Engineer: What surface does this nanobody cover? The target is listed as a superoxide dismutase from Carnobacteriaceae, possibly just one domain of it.

Target sequence: MYQVVTLFGEYEPWWFFEDWKEEIVSFEQFDSFSEANQNYHEKYIKLIGDYENYVTKKHYLTAFWNEEEKRYCEDCEDDIQLFHSIMLLKEEKPMEINHQVGSV

Starting nanobody: EVQLVESGGGLVQPGGSLRLSCAASGFTSDKFYMSWVRQAPGKGLEWVAVILGEEGNVDYVDSVKGRFTISRDNAKKSLYLQMNSLRAEDTAVYYCARNKLGGYYESISAISVRGQGTLVTVSS

Backbone model:
Amino acid sequence: MYQVVTLFGEYEPWWFFEDWKEEIVSFEQFDSFSEANQNYHEKYIKLIGDYENYVTKKHYLTAFWNEEEKRYCEDCEDDIQLFHSIMLLKEEKPMEINHQVGSV
Amino acid sequence: EVQLVESGGGLVQPGGSLRLSCAASGFTSDKFYMSWVRQAPGKGLEWVAVILGEEGNVDYVDSVKGRFTISRDNAKKSLYLQMNSLRAEDTAVYYCARNKLGGYYESISAISVRGQGTLVTVSS
């Protein structure tokens, strides 16, 4: 099973803190990599149009942000950067990148 | 007031190891990223490593992956950088840094506080 997950929160998606699922905005599941990959790229293209900054790690974990979208943290005395993120996961984990996920 | 003091630099041969230490005072919130950055002679600052919290939430610049290990001891208010398999291109002044929360951690502009640095020279 493959998952395409969108998130919104105070952290980039690749940390996977114990409570990381609390930041999930959407969760979609697919039997095939091809369908998941298509869905991931459709979301990626939409986000590229809306956000000035982005970084991708491990091929399928992407954080998007605008510098103006922050939340003040009084205990920190600082503004916290907010991230919109997308991930393509296999069994809810980052994928290996060895050409291993079969064709169709 | 947040203060960061680096130590542990020195002269080492290629292939050698050093451990850098950073003493932090003023605050120790787990919400802030802590980083090591470096400046080679005649170059700009380069981000090297980041840690968030105490448990394996780390990231590294590609050129040091597998050789450098960042770690943190909140009880001692200390940050460490274990540097193994050192190369001549690792020669730099190394700075301990706290990142501001309002940026992305690989960006040098995300640094809010840094120390005065400790020099590492890797030379045969």
């Amino acid at each position: 099973m493959y998952q395409v997950v969108t998130l919104f929160g105070e952290y980039e998606p690749w940390w996977f803190f114990e409570d990381w699922k609390e930041e999930i905005v959407s969760f979609e599941q697919f039997d095939s990599f091809s369908e998941a990959n298509q869905n991931y790229h459709e979301k990626y293209i939409k986000l590229i149009g809306d956000y000035e900054n982005y970084v991708t790690k491990k091929h399928y974990l992407t954080a998007f942000w605008n510098e103006e979208e922050k939340r003040y943290c009084e205990d920190c005395e600082d503004d916290i950067q907010l991230f919109h993120s997308i991930m393509l996961l296999k069994e809810e984990k980052p994928m290996e990148i060895n050409h291993q996920v079969g064709s169709v | 007031e947040v203060q960061l003091v680096e130590s542990g630099g020195g002269l080492v041969q290629p292939g050698g190891s050093l451990r850098l230490s950073c003493a932090a005072s003023g605050f120790t919130s787990d919400k802030f990223y802590m980083s090591w950055v470096r400046q080679a002679p005649g170059k700009g600052l380069e981000w090297v490593a980041v840690i968030l919290g105490e448990e394996g939430n780390v990231d590294y610049v590609d050129s040091v992956k597998g050789r450098f290990t960042i770690s943190r001891d909140n009880a001692k208010k200390s940050l460490y950088l274990q540097m193994n398999s050192l190369r001549a291109e690792d020669t730099a002044v190394y700075y301990c840094a706290r990142n501001k929360l309002g940026g992305y951690y690989e960006s040098i502009s995300a640094i809010s506080v840094r120390g005065q640095g400790t020099l590492v020279t890797v030379s045969s």

Analyst: It covers a loop region rich in aromatic residues, with target E10, Y11, E12, W14, W15 and F17, and strand residues including V55, K57 and W65. It also lies along an acidic stretch running from helical C76 into the strand from D78 to Q81. Numbering is sequential along each chain, with no antibody scheme. All structures here are modelled, and every effect on binding is predicted by scoring them, not measured.

Engineer: What does L101R do in the binder's CDR3?

Analyst: It gives a predicted gain and becomes the incumbent, the design that the next replacement is made on. Leucine rests against target C76 and I80, with backbone hydrogen bonds to D78 and Q81. Arginine keeps only the I80 contact and the Q81 bond, while binder Y104 picks up target F83. That aromatic contact may help, as may a positive charge near an acidic stretch, but both explanations are inferences.

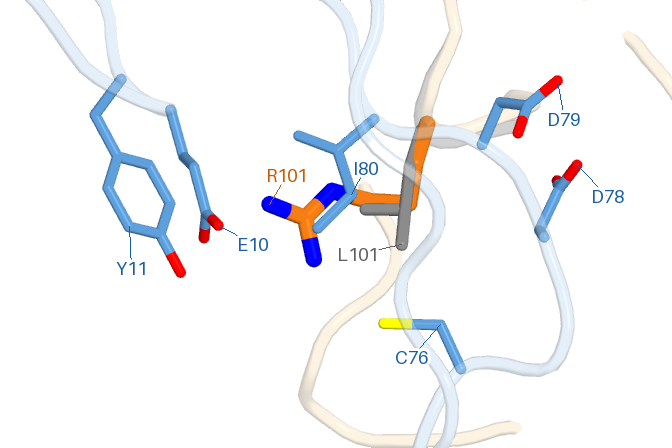
L101R is shown with the old side chain in gray, the new one in orange, and target residues including C76, D78 and I80 in blue. The close-ups each come from a single predicted structure, whose polar contacts are dashed; the description keeps to bonds found in a majority of the models.

Engineer: And N57Q+R101L, which lengthens a CDR2 amide and restores the leucine?

Analyst: That design is inferior by the score, so the incumbent keeps N57 and R101. Glutamine lies against target W15 and F17 just as asparagine does. Leucine regains target C76 and binder K31 gains a salt bridge to target E10, but binder Y104 loses target F83. Undoing the previous gain could account for the loss, so the glutamine's own effect is unclear.

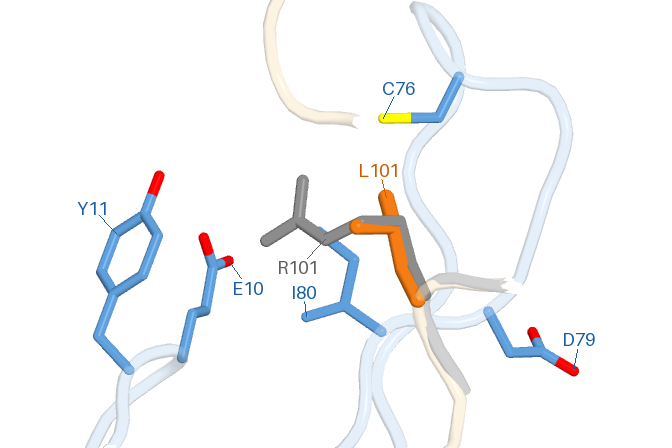
R101L is shown among target E10, Y11, C76, D79 and I80.

Engineer: How does Y105V in CDR3 fare?

Analyst: The predicted loss is large. In the incumbent, this tyrosine sits against target E12, W14 and W15 and hydrogen-bonds to W14. The valine design cannot be placed reliably, so its contacts are unknown. A small branched side chain probably cannot replace a broad ring and hydroxyl against those tryptophans. Y105 stays.

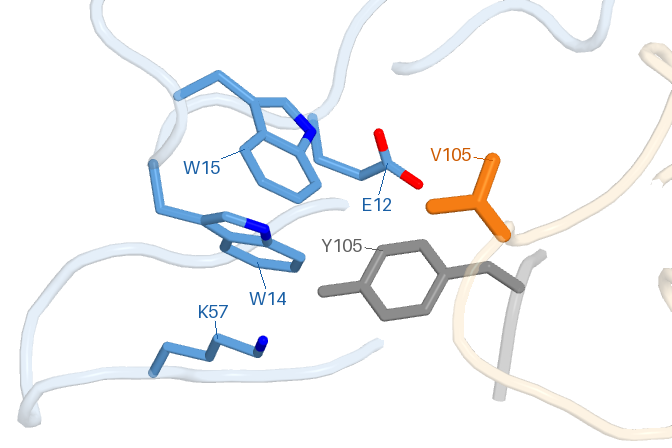
Y105V is shown with target E12, W14, W15 and K57.

Engineer: What about R101P?

Analyst: It is predicted to be harmful, and arginine remains. Proline touches target D78, D79 and I80, and binder K31 gains the salt bridge to target E10, but arginine's main-chain bond to target Q81 is gone. Proline has no amide hydrogen and restricts the backbone, which plausibly suits it poorly for pairing with a strand.

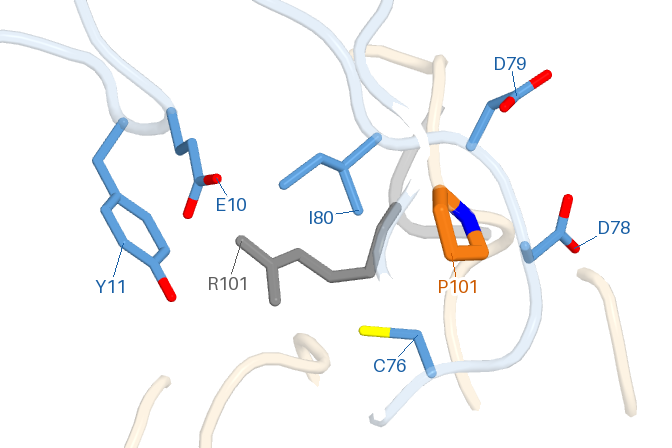
R101P appears beside target C76, D78, D79 and I80.

Engineer: And R101I at the same position?

Analyst: The predicted effect is strongly negative, so it is dropped. Arginine holds target I80 and Q81, whereas the isoleucine design has no dependable modelled arrangement. Isoleucine branches right next to the backbone, unlike arginine or leucine, and might crowd the main-chain pairing. There are no contacts to confirm that.

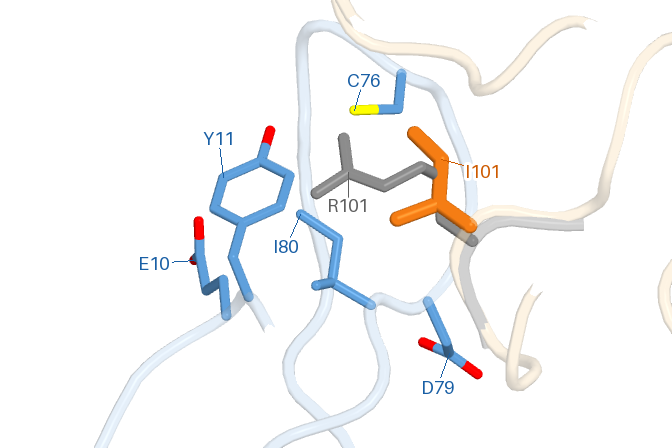
R101I is drawn with target E10, Y11, C76, D79 and I80.

Engineer: What happens with E106Y, further along CDR3?

Analyst: It is far inferior by the score, and E106 is retained. The glutamate forms a salt bridge with target K57. Tyrosine removes the charge and adds bulk, and the binder's position becomes uncertain. The likely reading is that this lysine favors an acidic partner.

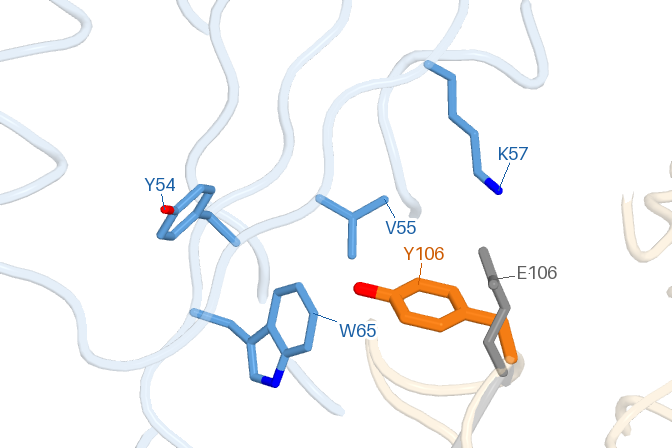
E106Y, laid onto the earlier design's pose, is shown near target Y54, V55, K57 and W65.

Engineer: What does adding a methyl group with G102A do?

Analyst: It is predicted to be harmless but brings no gain, so glycine stays. This CDR3 glycine uses its backbone to hydrogen-bond to target K70 and D79. Alanine keeps the D79 bond, loses the K70 bond and rests against both residues. The new packing may offset the missing bond.

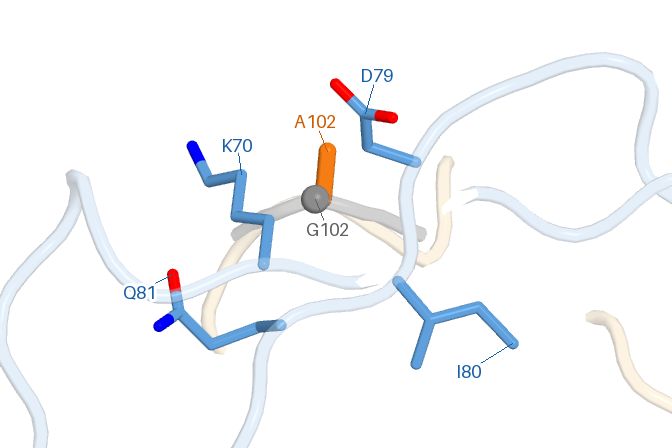
G102A is shown alongside target K70, D79, I80 and Q81.

Engineer: How about G103T+E106Y, both in CDR3?

Analyst: Together they bring a large predicted loss, and neither is kept. Binder G103 only grazes target Q81 and F83, while E106 pairs with target K57. No trustworthy placement emerges for the new design. Since E106Y is very damaging alone, this says little about the threonine.

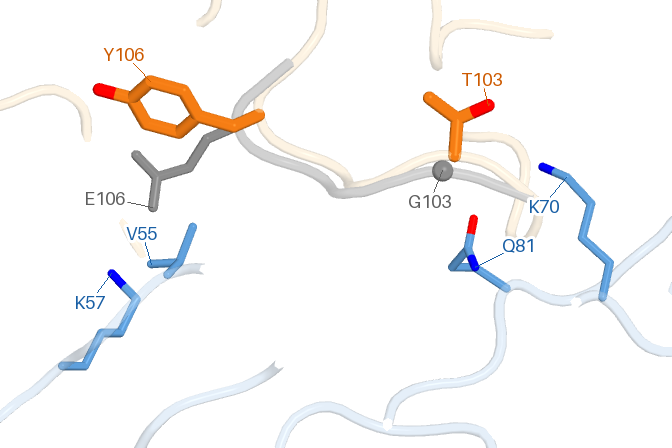
G103T+E106Y is shown with target V55, K57, K70 and Q81.

Engineer: Moving to CDR1, what does F32Y do?

Analyst: The predicted effect is about neutral, and the incumbent keeps F32. Phenylalanine leans on target C76, while tyrosine only brushes it. The added hydroxyl appears to find no useful partner, and loosening this contact seems to cost little.

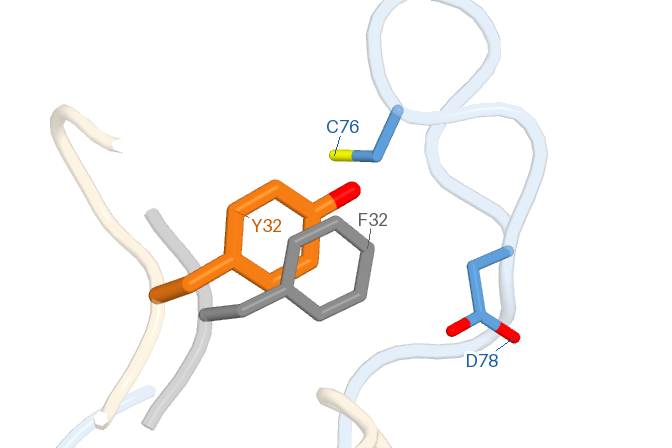
F32Y appears next to target C76 and D78.

Engineer: And S107D in CDR3?

Analyst: It is predicted to be helpful, so the incumbent now carries L101R+S107D. Neither serine nor aspartate makes a lasting contact with the target, so the contacts do not explain the gain. An influence on loop shape or longer-range electrostatics is possible.

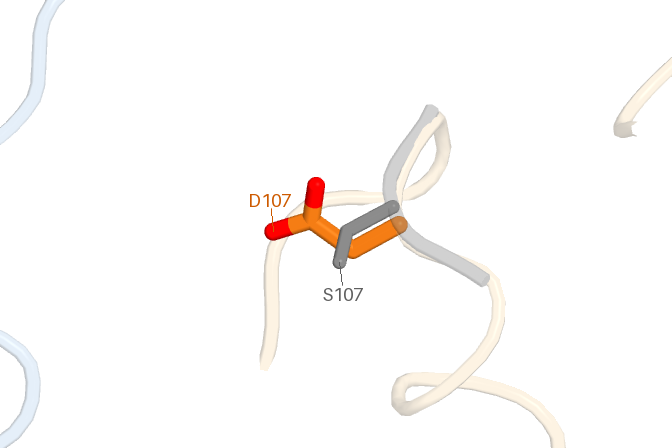
S107D is shown with no target residue near enough to draw.

Engineer: What comes of Y33K+R101L, spanning CDR1 and CDR3?

Analyst: This design is superior by the score and takes over. Binder Y33 hydrogen-bonds to target E12 and W15 and lies against W15, whereas lysine has no stable partner. At binder position 101, leucine gives up arginine's contact with target Y11, keeps I80 and the Q81 bond, and adds packing on C76 and D78 plus a backbone bond to D78.

Binder K31 also gains a salt bridge to target E10 and contacts with C76 and I80, while binder L52 loses target Y11. The fit around target C76 looks closer, but this comparison cannot credit either replacement alone. Relative to the start, the incumbent is now Y33K+S107D.

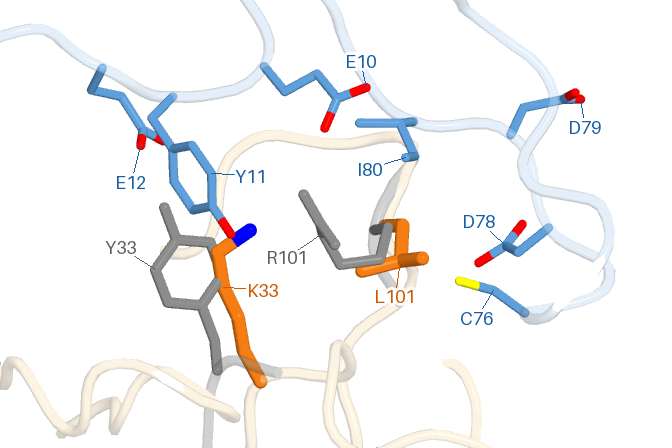
Y33K+R101L is shown with target residues including Y11, E12, C76, D78 and I80.

Engineer: What does L101R do on this incumbent?

Analyst: Here it causes a large predicted loss, so leucine stays. Arginine retains target C76, I80 and the Q81 bond but loses both the packing and the backbone bond at D78. Binder K31 lets go of target E10, C76 and I80. A new salt bridge from binder K33 to target E12 and a contact from binder L52 to target Y11 apparently do not compensate.

The same replacement is helpful in the starting design, which has Y33 and S107. The preference at 101 therefore seems to depend on the rest of the binder, perhaps through how CDR1 settles on the target.

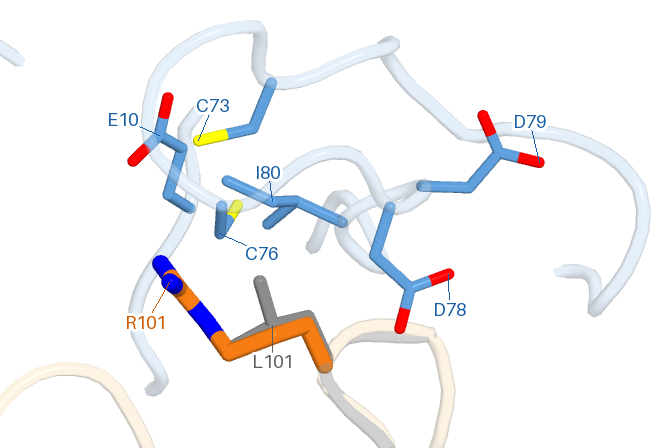
L101R is drawn among target E10, C73, C76, D78, D79 and I80.

Engineer: What about L52W+Y104F, in CDR2 and CDR3?

Analyst: The pair is predicted to be very harmful and is set aside. Tryptophan keeps leucine's contacts with target W15 and F17 and adds Y11. Phenylalanine touches the same target residues as tyrosine: E12, W14, V55, W65 and F83. Elsewhere, binder K31 loses target I80, binder F32 loses target C76, and binder E55 leaves target F17 and sits near the like charge of target E18.

The bulky tryptophan may shift neighboring loops, or the tyrosine hydroxyl may matter in a way the contacts miss. The two effects cannot be separated here.

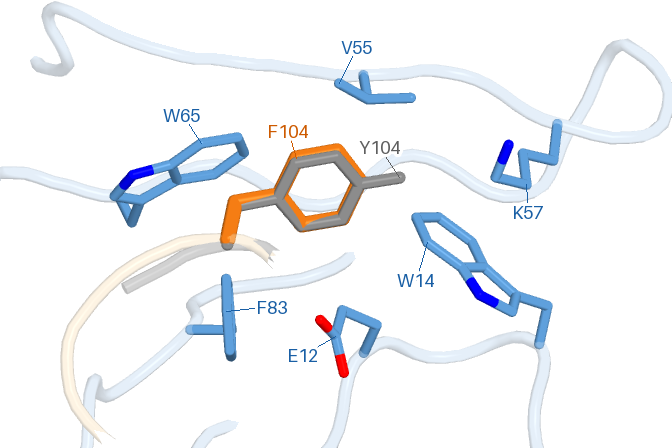
Y104F is shown amid target E12, W14, V55, W65 and F83.

Engineer: How does K31H+G102R compare?

Analyst: By the score it is far inferior, leaving the incumbent unchanged. Binder K31 bridges to target E10 and touches C76 and I80, while binder G102 bonds to target K70 and D79. The new design has no reliable docked position. Arginine could crowd the strand pairing or repel target K70, though the histidine may contribute too.

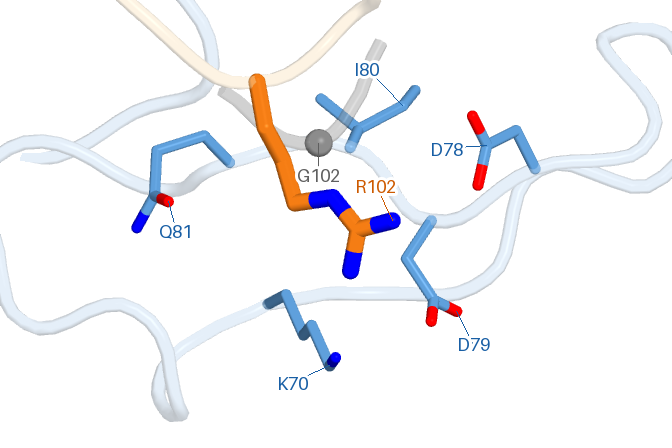
G102R appears with target K70, D78, D79, I80 and Q81.

Engineer: And K31L alone, in CDR1?

Analyst: There is essentially no predicted change, and lysine is kept. Leucine holds none of lysine's contacts with target E10, C76 and I80. Binder F32 also loses target C76, and binder E55 loses target F17. The contacts do not explain why this costs so little. It suggests that K31 is dispensable, which casts suspicion on G102R in the previous pair and cautions against blaming other losses on K31's contacts.

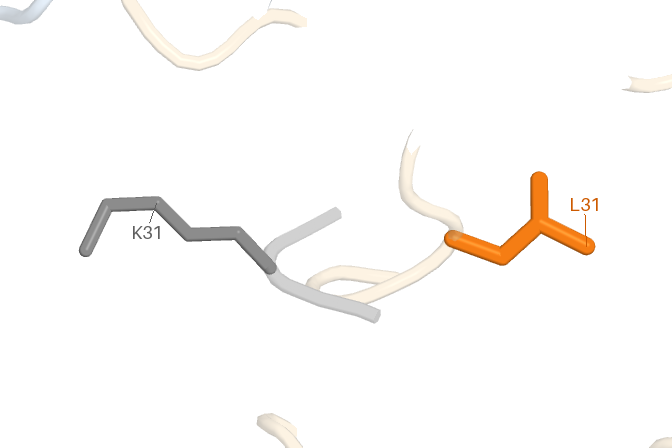
K31L is shown with the old binder laid onto the new pose and no target residue close enough to draw.

Engineer: What does K100A do in CDR3?

Analyst: It comes out about level by the score and is not adopted. Lysine and alanine both only skim target D78. Despite the opposite charges, the lysine forms no salt bridge there, which may be why trimming it makes little difference.

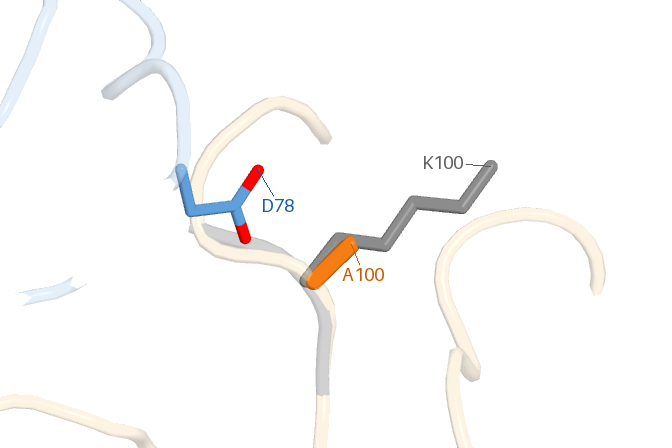
K100A is shown near target D78.

Engineer: And L101V?

Analyst: Its predicted effect is strongly negative, so L101 remains. Valine still touches target C76 and I80 but loses the D78 packing and the backbone bonds to D78 and Q81. Binder K31 also loses target I80, and binder D107 comes near the like charge of target E67. Valine branches next to the backbone as isoleucine does, so both results suggest that this shape disturbs pairing with the strand.

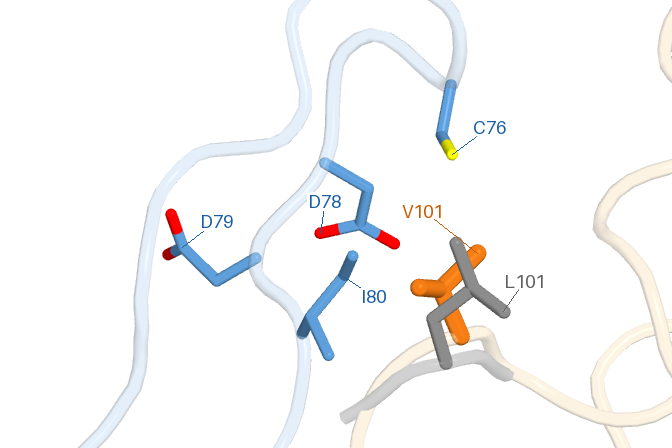
L101V is drawn beside target C76, D78, D79 and I80.

Engineer: Which design is best overall?

Analyst: It is the starting nanobody with Y33K+S107D, a large predicted gain over the start. Its interface is modelled with confidence, though whether it really binds is unknown.

Final sequence: EVQLVESGGGLVQPGGSLRLSCAASGFTSDKFKMSWVRQAPGKGLEWVAVILGEEGNVDYVDSVKGRFTISRDNAKKSLYLQMNSLRAEDTAVYYCARNKLGGYYEDISAISVRGQGTLVTVSS

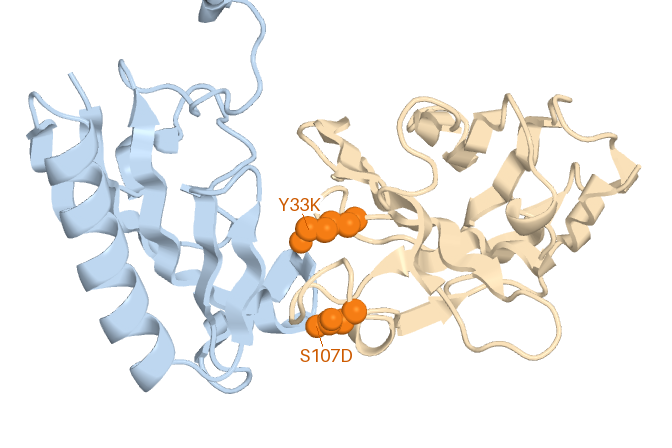
The whole final complex is shown with the target in pale blue, the binder in pale orange, and the side chains from Y33K+S107D as orange spheres.

Engineer: So what does this target want from a binder?

Analyst: The predictions favor an interface carried mainly by CDR3. Binder positions 101 and 102 pair through their backbones with the target strand from D78 to Q81. Leucine is preferred at 101 alongside K33 and D107, while arginine is preferred with the starting Y33 and S107. Position 102 suits a small residue, glycine or alanine.

They also favor tyrosine at binder 105 against target W14 and W15, and glutamate at binder 106 facing target K57. Aspartate at binder 107 helps without a steady contact, while K33 is supported only in combination. Binder L52 on target W15 and F17, and binder Y104 among target W14, V55, W65 and F83, are best kept, though their separate importance is unresolved. Binder positions 31, 32 and 100 each tolerate a replacement without gaining from it.

For predicted binding, avoid proline, valine or isoleucine at 101, shrinking 105 to valine, and trading the charge at 106 for tyrosine. Avoid L52W+Y104F as a pair, and probably a long, positively charged side chain at 102.